Side-chain replacements in a minibinder against FlgN

The target was the flagellar protein FlgN from a Marinimicrobia bacterium, or possibly one domain of it. The site was a long, mostly helical surface where hydrophobic side chains lay among charged ones, and the starting binder, 79 residues long, set two helices against it. All structures and binding outcomes described here came from computation, not from measurement.

Target sequence: MGNYALTKFDDLCDTLNLELQFYEELIIAMKHKQNSIVQGNKEKIKEAIYQEREASQNILKQMEVRNELARLISTKTESQNGKNTLLRLIQKADEKSKIKLMEIRRKMHLSVIEIDKLNSENKYLLSASIVHVKDLVKVFLTAGEGSHFHYGINGSMKNGQKDNRVLDFRI

Starting binder: MLSDDDRRLYRIFILNLQEPDSWLLDFFDIEEKFMKKLSEFKKKSKKSGSDSGTKKKIKKIARKFLRLLEKILEKFARR

Predicted structure:
């Protein structure tokens, strides 16, 4: 194996490890968002949105870096056929690099599954919170004046306590 | 050149960066505006007492807020 080939696969390991680090940062931000939605904490939800955006942008950048490096390792025929998957790229590596790259790939796949799961959970929780606010406004419009309402973004999570952080309908 | 995982991430990022994150920020802006108007109406009601014109204005704002929430949920559900 030539020095250029070993250097390119070492670069691929470094690139994928950095990409994996950003996947893990996105997971942390998504968990922060989920906790903040459950707490009904508007400021923490905003903070988590910005953390998600930053991690997502970094992942997109690293995907481009990885794709460029994959192009440099690939033959012209492989690139033109559009069959340059990470797995095929790893199979070109020496045995030592292949072991490292396969482990990083496994961790990246598990992270994508977790990201997908958290995305679905947060979407559901946020929708449920918005539905609760919608229903409270509907009750206000139909129940008439003088009714006292308290509703927070996650008011159903704390039954019997005042946890309305956004709305207080006392008219 | 995209793997199945890459395609899944692109779909998530488009949905998060263009719709869900935008919806969260819009929701907070709408909520803040609504609470501000309610606070303003509560102050006016205290000074001059409760009247039907003030209550009608509050209901009109609440209906606008409701329509906006429904539009947000519709777009969110389609994604």
């Amino acid at each position: 194996m030539g020095n250029y080939a070993l250097t390119k696969f070492d670069d691929l390991c470094d690139t994928l490890n950095l990409e994996l680090q950003f996947y893990e940062e996105l997971i942390i931000a998504m968990k922060h968002k989920q906790n903040s939605i459950v707490q009904g904490n508007k400021e923490k939800i905003k903070e988590a949105i910005y953390q998600e955006r930053e991690a997502s942008q970094n992942i997109l950048k690293q995907m481009e870096v990885r794709n460029e490096l994959a192009r440099l390792i690939s033959t012209k025929t492989e690139s033109q056929n559009g069959k340059n998957t990470l797995l095929r790229l790893i199979q070109k590596a020496d045995e030592k690099s292949k072991i490292k790259l396969m482990e990083i790939r496994r961790k990246m796949h598990l992270s994508v599954i977790e990201i997908d799961k958290l995305n679905s959970e947060n979407k559901y929780l946020l929708s449920a919170s918005i539905v609760h606010v919608k229903d409270l406004v509907k009750v206000f419009l139909t129940a008439g004046e003088g009714s006292h309402f308290h509703y927070g973004i996650n008011g159903s999570m704390k039954n019997g306590q005042k946890d309305n952080r956004v709305l207080d309908f006392r008219i | 050149m995209l793997s199945d995982d890459d395609r899944r991430l692109y779909r998530i990022f488009i949905l998060n960066l263009q719709e869900p994150d935008s919806w969260l920020l819009d929701f907070f802006d709408i909520e803040e505006k609504f609470m501000k108007k309610l606070s303003e109406f509560k102050k006016k009601s205290k000074k001059s007492g409760s009247d039907s014109g003030t209550k009608k204005k509050i209901k009109k704002i609440a209906r606008k807020f409701l329509r906006l929430l429904e539009k947000i949920l519709e777009k969110f559900a389609r994604r």

Each mutant was made from the current lead, the best design up to that point, and compared with it. Replacements always refer to the binder.

M35Y replaced a methionine in the first helix that rested against target Leu167. Predicted affinity stayed about the same, and the starting design remained the current lead. The tyrosine only grazed target Arg170, suggesting that its ring found no pocket to fill.

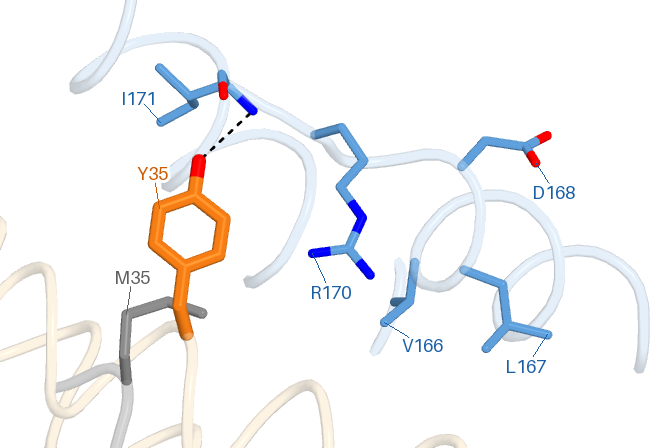
M35Y, with the old side chain in gray, the new one in orange and target residues, including Leu167 and Arg170, in blue. These views use one predicted model apiece and draw its polar contacts as dashes; the text counts only contacts that most of the models share.

F13L changed a first-helix phenylalanine that lay against target Leu26, Ser56, Ile59 and Leu60. Predicted affinity rose, and this mutant became the current lead. The leucine met a different patch, target Tyr23, Met63 and Val112, while binder Leu2 and Asp6 gained hydrogen bonds. A smaller, still hydrophobic side chain may have let the helix settle more comfortably.

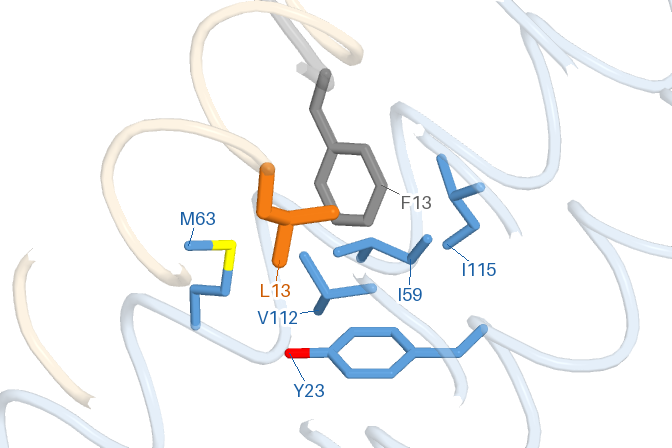
F13L near target Tyr23, Met63 and Val112, with the old binder laid onto the new pose.

D51L altered a loop aspartate that had no lasting contact with the target. The mutant was about as likely to bind, by the model, and was not kept. The leucine merely brushed target Glu145, probably burying too little surface to matter.

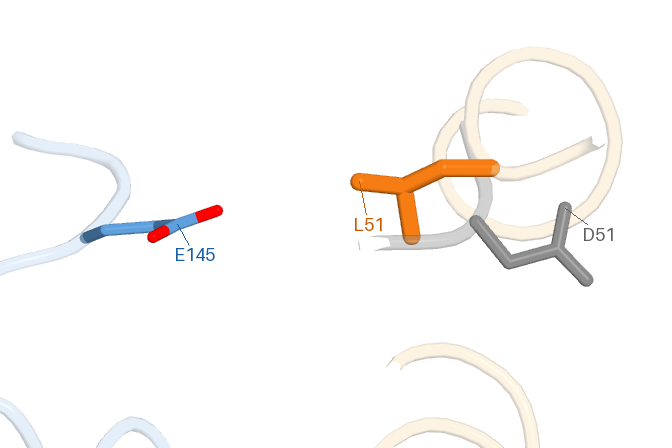
D51L beside target Glu145.

D6F replaced a first-helix aspartate that touched target Thr85 and Leu86, formed a salt bridge with Arg105, and hydrogen-bonded to His109 and the backbone of Leu86 and Leu87. Predicted affinity fell, so the aspartate stayed. The phenylalanine lay against target Leu86, Met108 and Val112 in a shifted pose. Its hydrophobic contacts apparently could not repay the loss of the polar network.

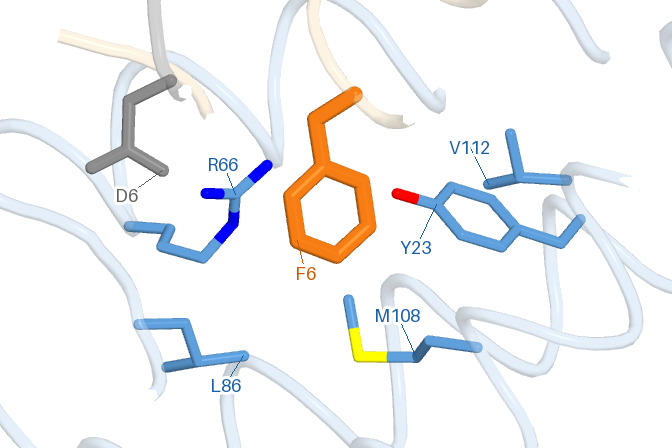
D6F near target Leu86, Met108 and Val112, with the old binder laid onto the new pose.

P20I exchanged a first-helix proline that made no consistent target contact. Predicted affinity was higher, and the replacement was carried forward. The isoleucine reached target Asn119 and Lys123, and the pose shifted, bringing binder Tyr10 against target Tyr23. Proline lacks the backbone amide hydrogen that a helix normally uses, so the gain may reflect a more regular helix as well as new packing.

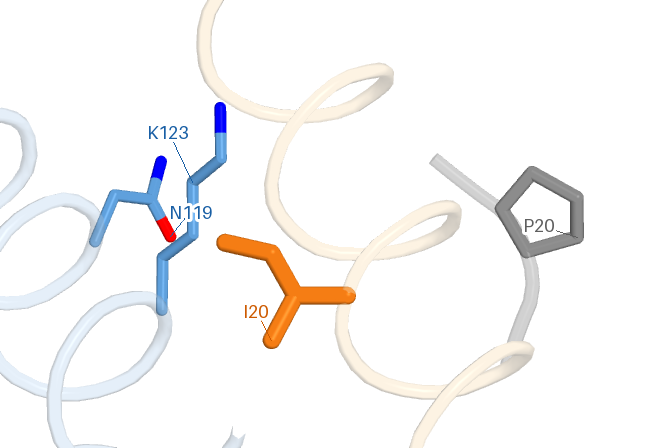
P20I near target Asn119 and Lys123, with the old binder laid onto the new pose.

K59M changed a second-helix lysine that leaned on target Phe140 and Leu141. Predicted affinity hardly moved, and the current lead stood. Methionine kept both contacts and added target Gly144. The lysine's hydrocarbon stem was probably already doing much the same job.

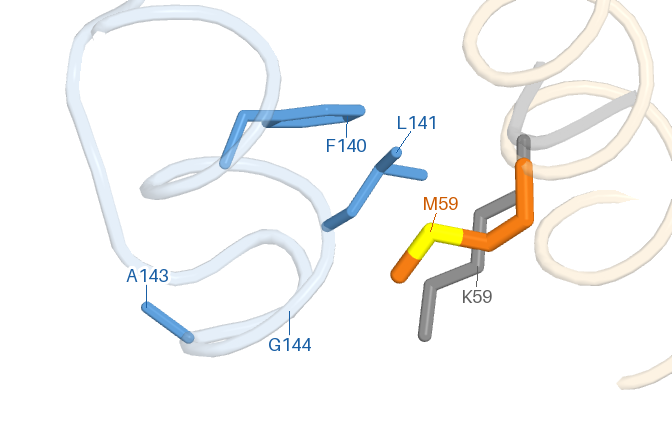
K59M beside target Phe140, Leu141 and Gly144.

L2A/L25F/L66M replaced three leucines. Binder Leu2, in the N-terminal loop, skimmed target Arg105, His109 and Val112; Leu25, in the first helix, touched target Ile49; and Leu66, in the second, touched target Lys134 and Lys138. Predicted affinity was similar, and none was kept. Ala2 had no stable contact, Phe25 added target Lys46, and Met66 added target Val137. The replacements may each have mattered little, or their effects may have cancelled.

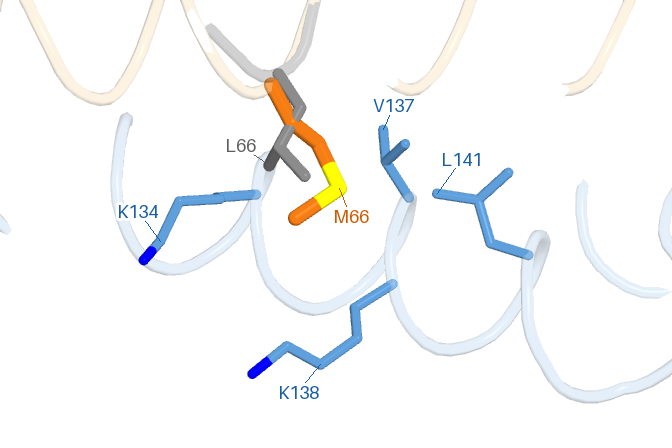
L66M among target Lys134, Val137, Lys138 and Leu141.

L17E replaced a first-helix leucine that sat against target Leu26, Met30 and Glu52. By the model, this mutant was less likely to bind, and it was dropped. The glutamate hydrogen-bonded to target Ser56 but lay close to target Glu52, and the pose moved. Repulsion between the acids and the loss of hydrophobic packing were the likely costs.

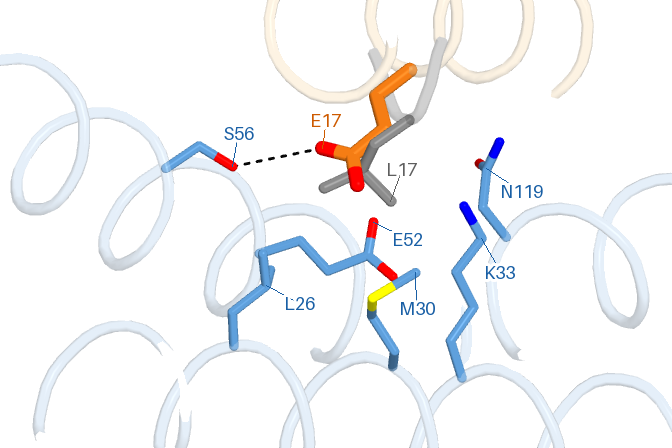
L17E among target Leu26, Met30, Glu52 and Ser56.

R11S/L69T/R79E spanned the binder. Arg11, in the first helix, lay along target Leu60 and Met63 and paired with Glu64. Binder Leu69, in the second, touched target Ile130, Val133 and Lys134, and the terminal Arg79 grazed target Lys123. Predicted affinity was lower, and the set was discarded. In a shifted pose, Ser11 lost steady contact, Thr69 retained only target Ile130, and Glu79 formed a salt bridge with target Lys123. Shortening the helical side chains plausibly outweighed that bridge, though no single replacement could be blamed.

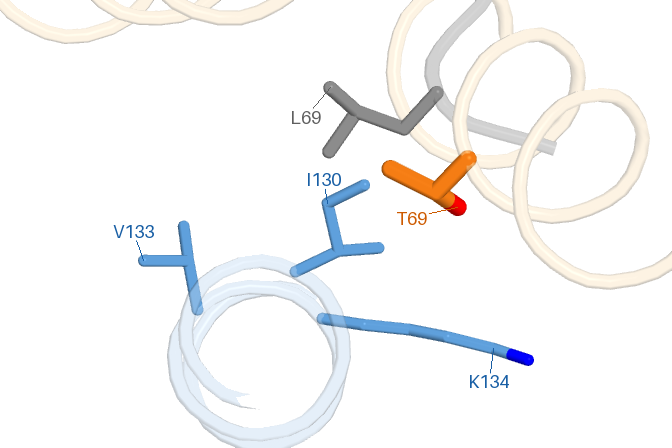
L69T beside target Ile130, Val133 and Lys134.

L66I changed only the binder leucine that touched target Lys134 and Lys138. Predicted affinity rose, making this the current lead. Isoleucine kept those neighbors and added target Val137, while binder Tyr10 gained contacts with target Ser56, Ile59 and Leu60. Its branched shape may have fitted better, but methionine had also reached Val137 in the earlier combination, so that contact alone did not explain the gain.

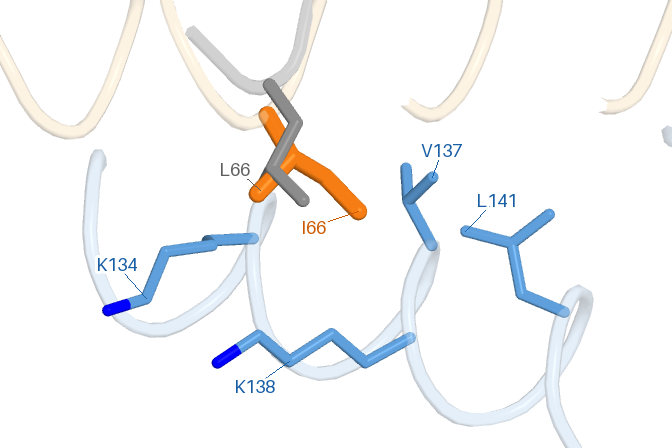
L66I among target Lys134, Val137, Lys138 and Leu141.

L73K replaced a second-helix leucine that rested on target Ser127, Ile130 and Val131. Predicted affinity fell, and the leucine was retained. Lysine touched only Val131 of that group, and binder Phe76 lost its contact with target Lys123. This largely nonpolar patch probably offered little to a charged side chain.

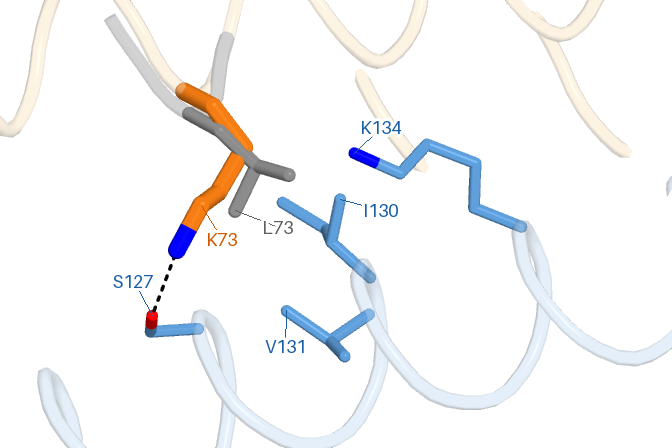
L73K among target Ser127, Ile130, Val131 and Lys134.

K42E reversed the charge of a binder lysine in the first helix that formed a salt bridge with target Asp168. The mutant was no more or less likely to bind, by the model, and was set aside. The glutamate only skimmed target Leu167 and Asp168. The bridge may have been worth little, or new contacts between binder Glu31 and target Tyr151 may have compensated.

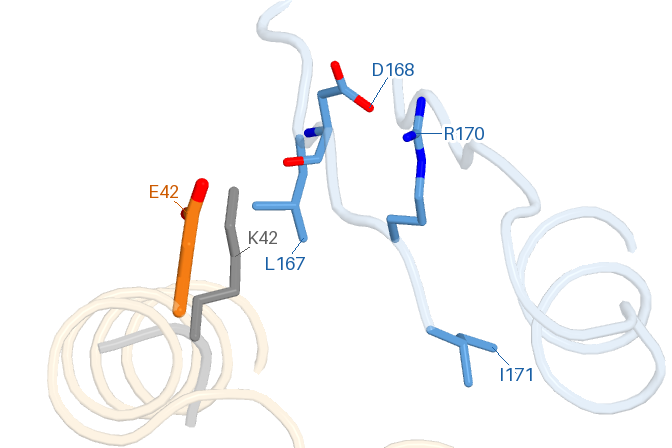
K42E in the binder, near target Leu167, Asp168 and Arg170.

M1R changed the binder's first residue, which lightly touched target His109. Predicted affinity was essentially unchanged, so the methionine remained. The arginine found no steady partner and presumably stayed in solvent.

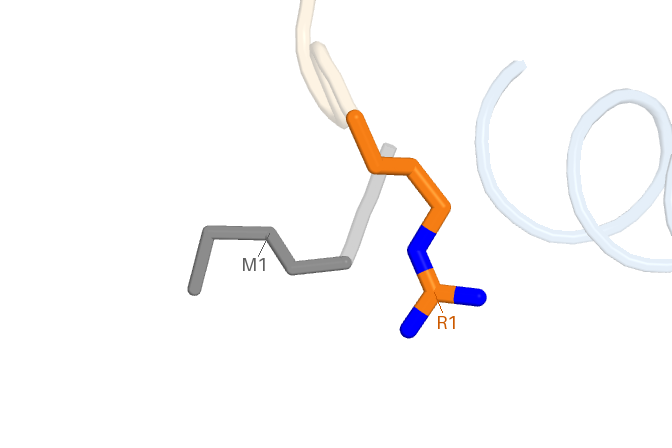
M1R, with the old binder laid onto the new pose and no target residue close enough to draw.

E31N replaced a first-helix glutamate that formed salt bridges with target Lys42 and Arg165. Predicted affinity held about level, and the current lead stood. Asparagine made only glancing contact with target Val133, Tyr151 and Ile153, while binder Phe27 gained packing. Salt bridges exposed to water often contribute little, which may have been the case here.

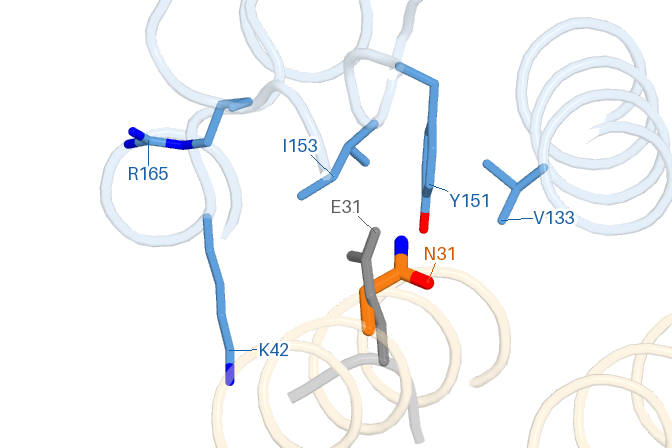
E31N among target Lys42, Val133, Tyr151, Ile153 and Arg165.

L2F/L17I/F28I altered the N-terminal loop and first helix. Binder Leu2 brushed target Arg105 and His109, Leu17 touched target Met30 and Glu52, and Phe28 lay on target Lys42 and Ile45. The mutant was more likely to bind, by the model, and became the current lead. Phe2 nestled among target Leu16, Leu86, Leu87, Ile90, Arg105 and Met108, and its backbone hydrogen-bonded to that of Leu87. Ile17 touched target Met30 and Asn119, and Ile28 kept its predecessor's partners. Filling a hydrophobic pocket with Phe2 was a plausible cause, but that replacement was never tested alone.

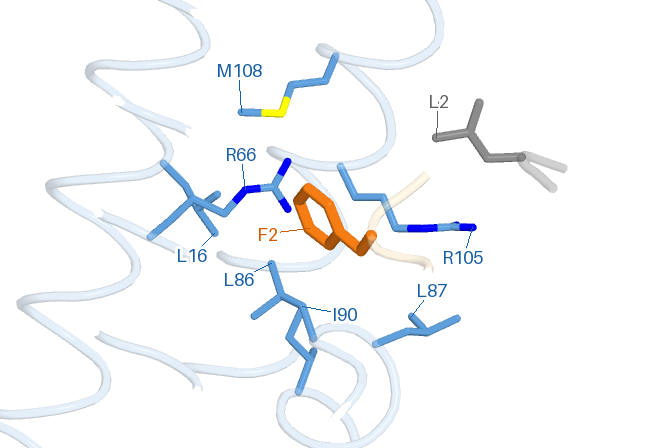
L2F among target Leu16, Leu86, Leu87, Ile90 and Met108, with the old binder laid onto the new pose.

D51L was tried again in this background, where the loop aspartate still lacked a steady partner. Predicted affinity was about the same, and the replacement was not kept. The leucine just grazed target Ile171, again suggesting a position at the fringe of the interface.

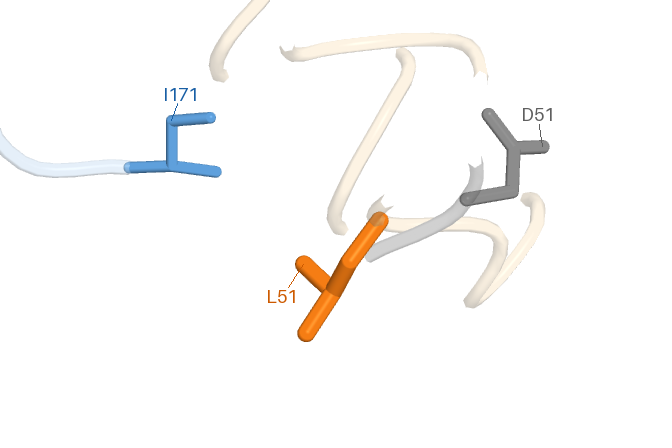
D51L beside target Ile171.

D21S replaced a first-helix aspartate that paired with target Lys33, touched Ile49 and lay near the like-charged Glu52. There was no clear change in predicted affinity, and the aspartate stayed. Serine hydrogen-bonded to target Lys33 and Glu52 and still touched Ile49. Relief from repulsion may have balanced the lost salt bridge.

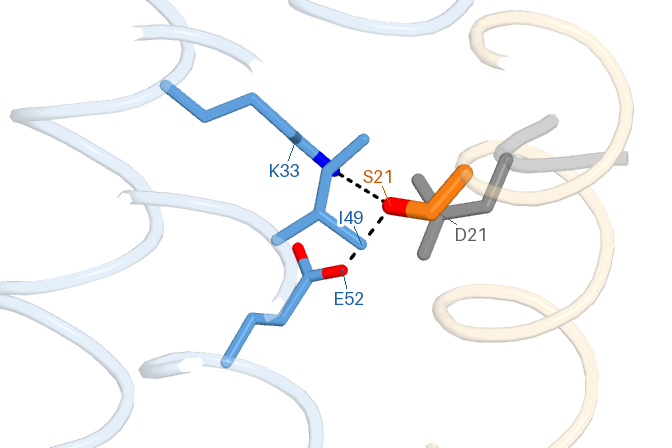
D21S among target Lys33, Ile49 and Glu52.

E31V changed the first-helix glutamate, now paired only with target Lys42. The model left this mutant about as likely to bind as the current lead, and it was not adopted. Valine rested against target Phe169. As with asparagine, the result suggested that charge was dispensable here.

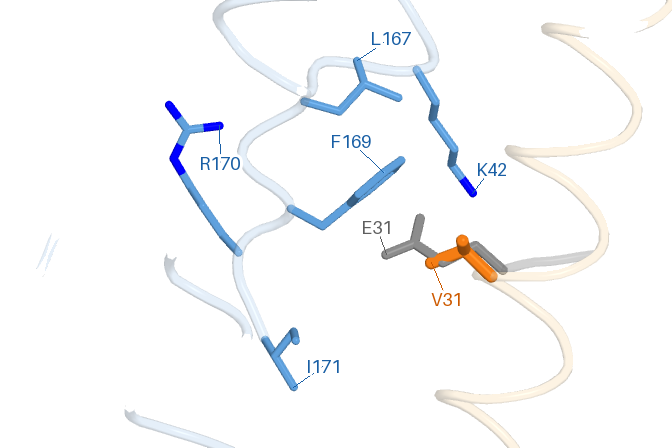
E31V near target Lys42, Leu167 and Phe169.

The best design overall carried L2F/F13L/L17I/P20I/F28I/L66I. Its predicted affinity was far higher than that of the starting binder, and its interface was modelled with confidence.

Final binder: MFSDDDRRLYRILILNIQEIDSWLLDFIDIEEKFMKKLSEFKKKSKKSGSDSGTKKKIKKIARKFIRLLEKILEKFARR

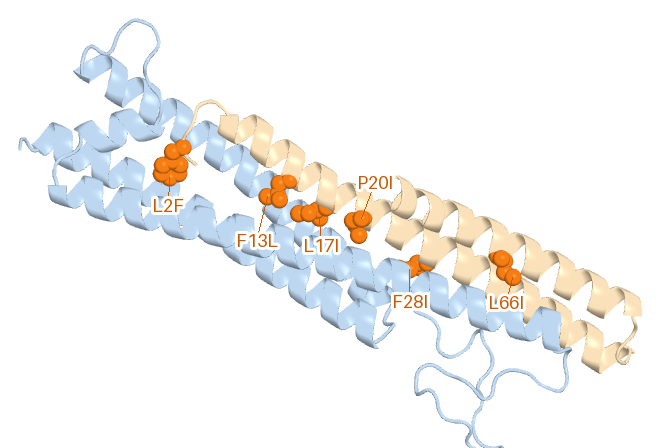
The final complex, with the target in pale blue, the binder in pale orange and side chains that differ from the start as orange spheres.

Against this target, the predictions favored well-fitted hydrophobic side chains along both binder helices. The clearest evidence, from single replacements, was for medium-sized aliphatic residues: leucine at 13, which ended up against target Ile115; isoleucine at 20, against target Lys123; and isoleucine at 66, against target Lys134, Val137 and Lys138. Phenylalanine at 2, in the pocket around target Leu86 and Leu87, was favored as part of a set with isoleucines at 17 and 28. Binder Tyr10, Leu24, Phe27 and Phe76 also packed broadly in the final model, although they were never varied.

The predictions disfavored charge at binder positions 17 and 73, where aliphatic side chains faced target Met30 and the Ile130 and Val131 patch, respectively. They also disfavored the combination that shortened binder Arg11 and Leu69. More hydrophobicity was not always preferred, since aspartate outdid phenylalanine at position 6. The replacements tried at binder positions 1, 21, 31, 35, 42, 51 and 59 made little predicted difference, suggesting that close nonpolar fit mattered more than glancing contacts or most of the salt bridges tested.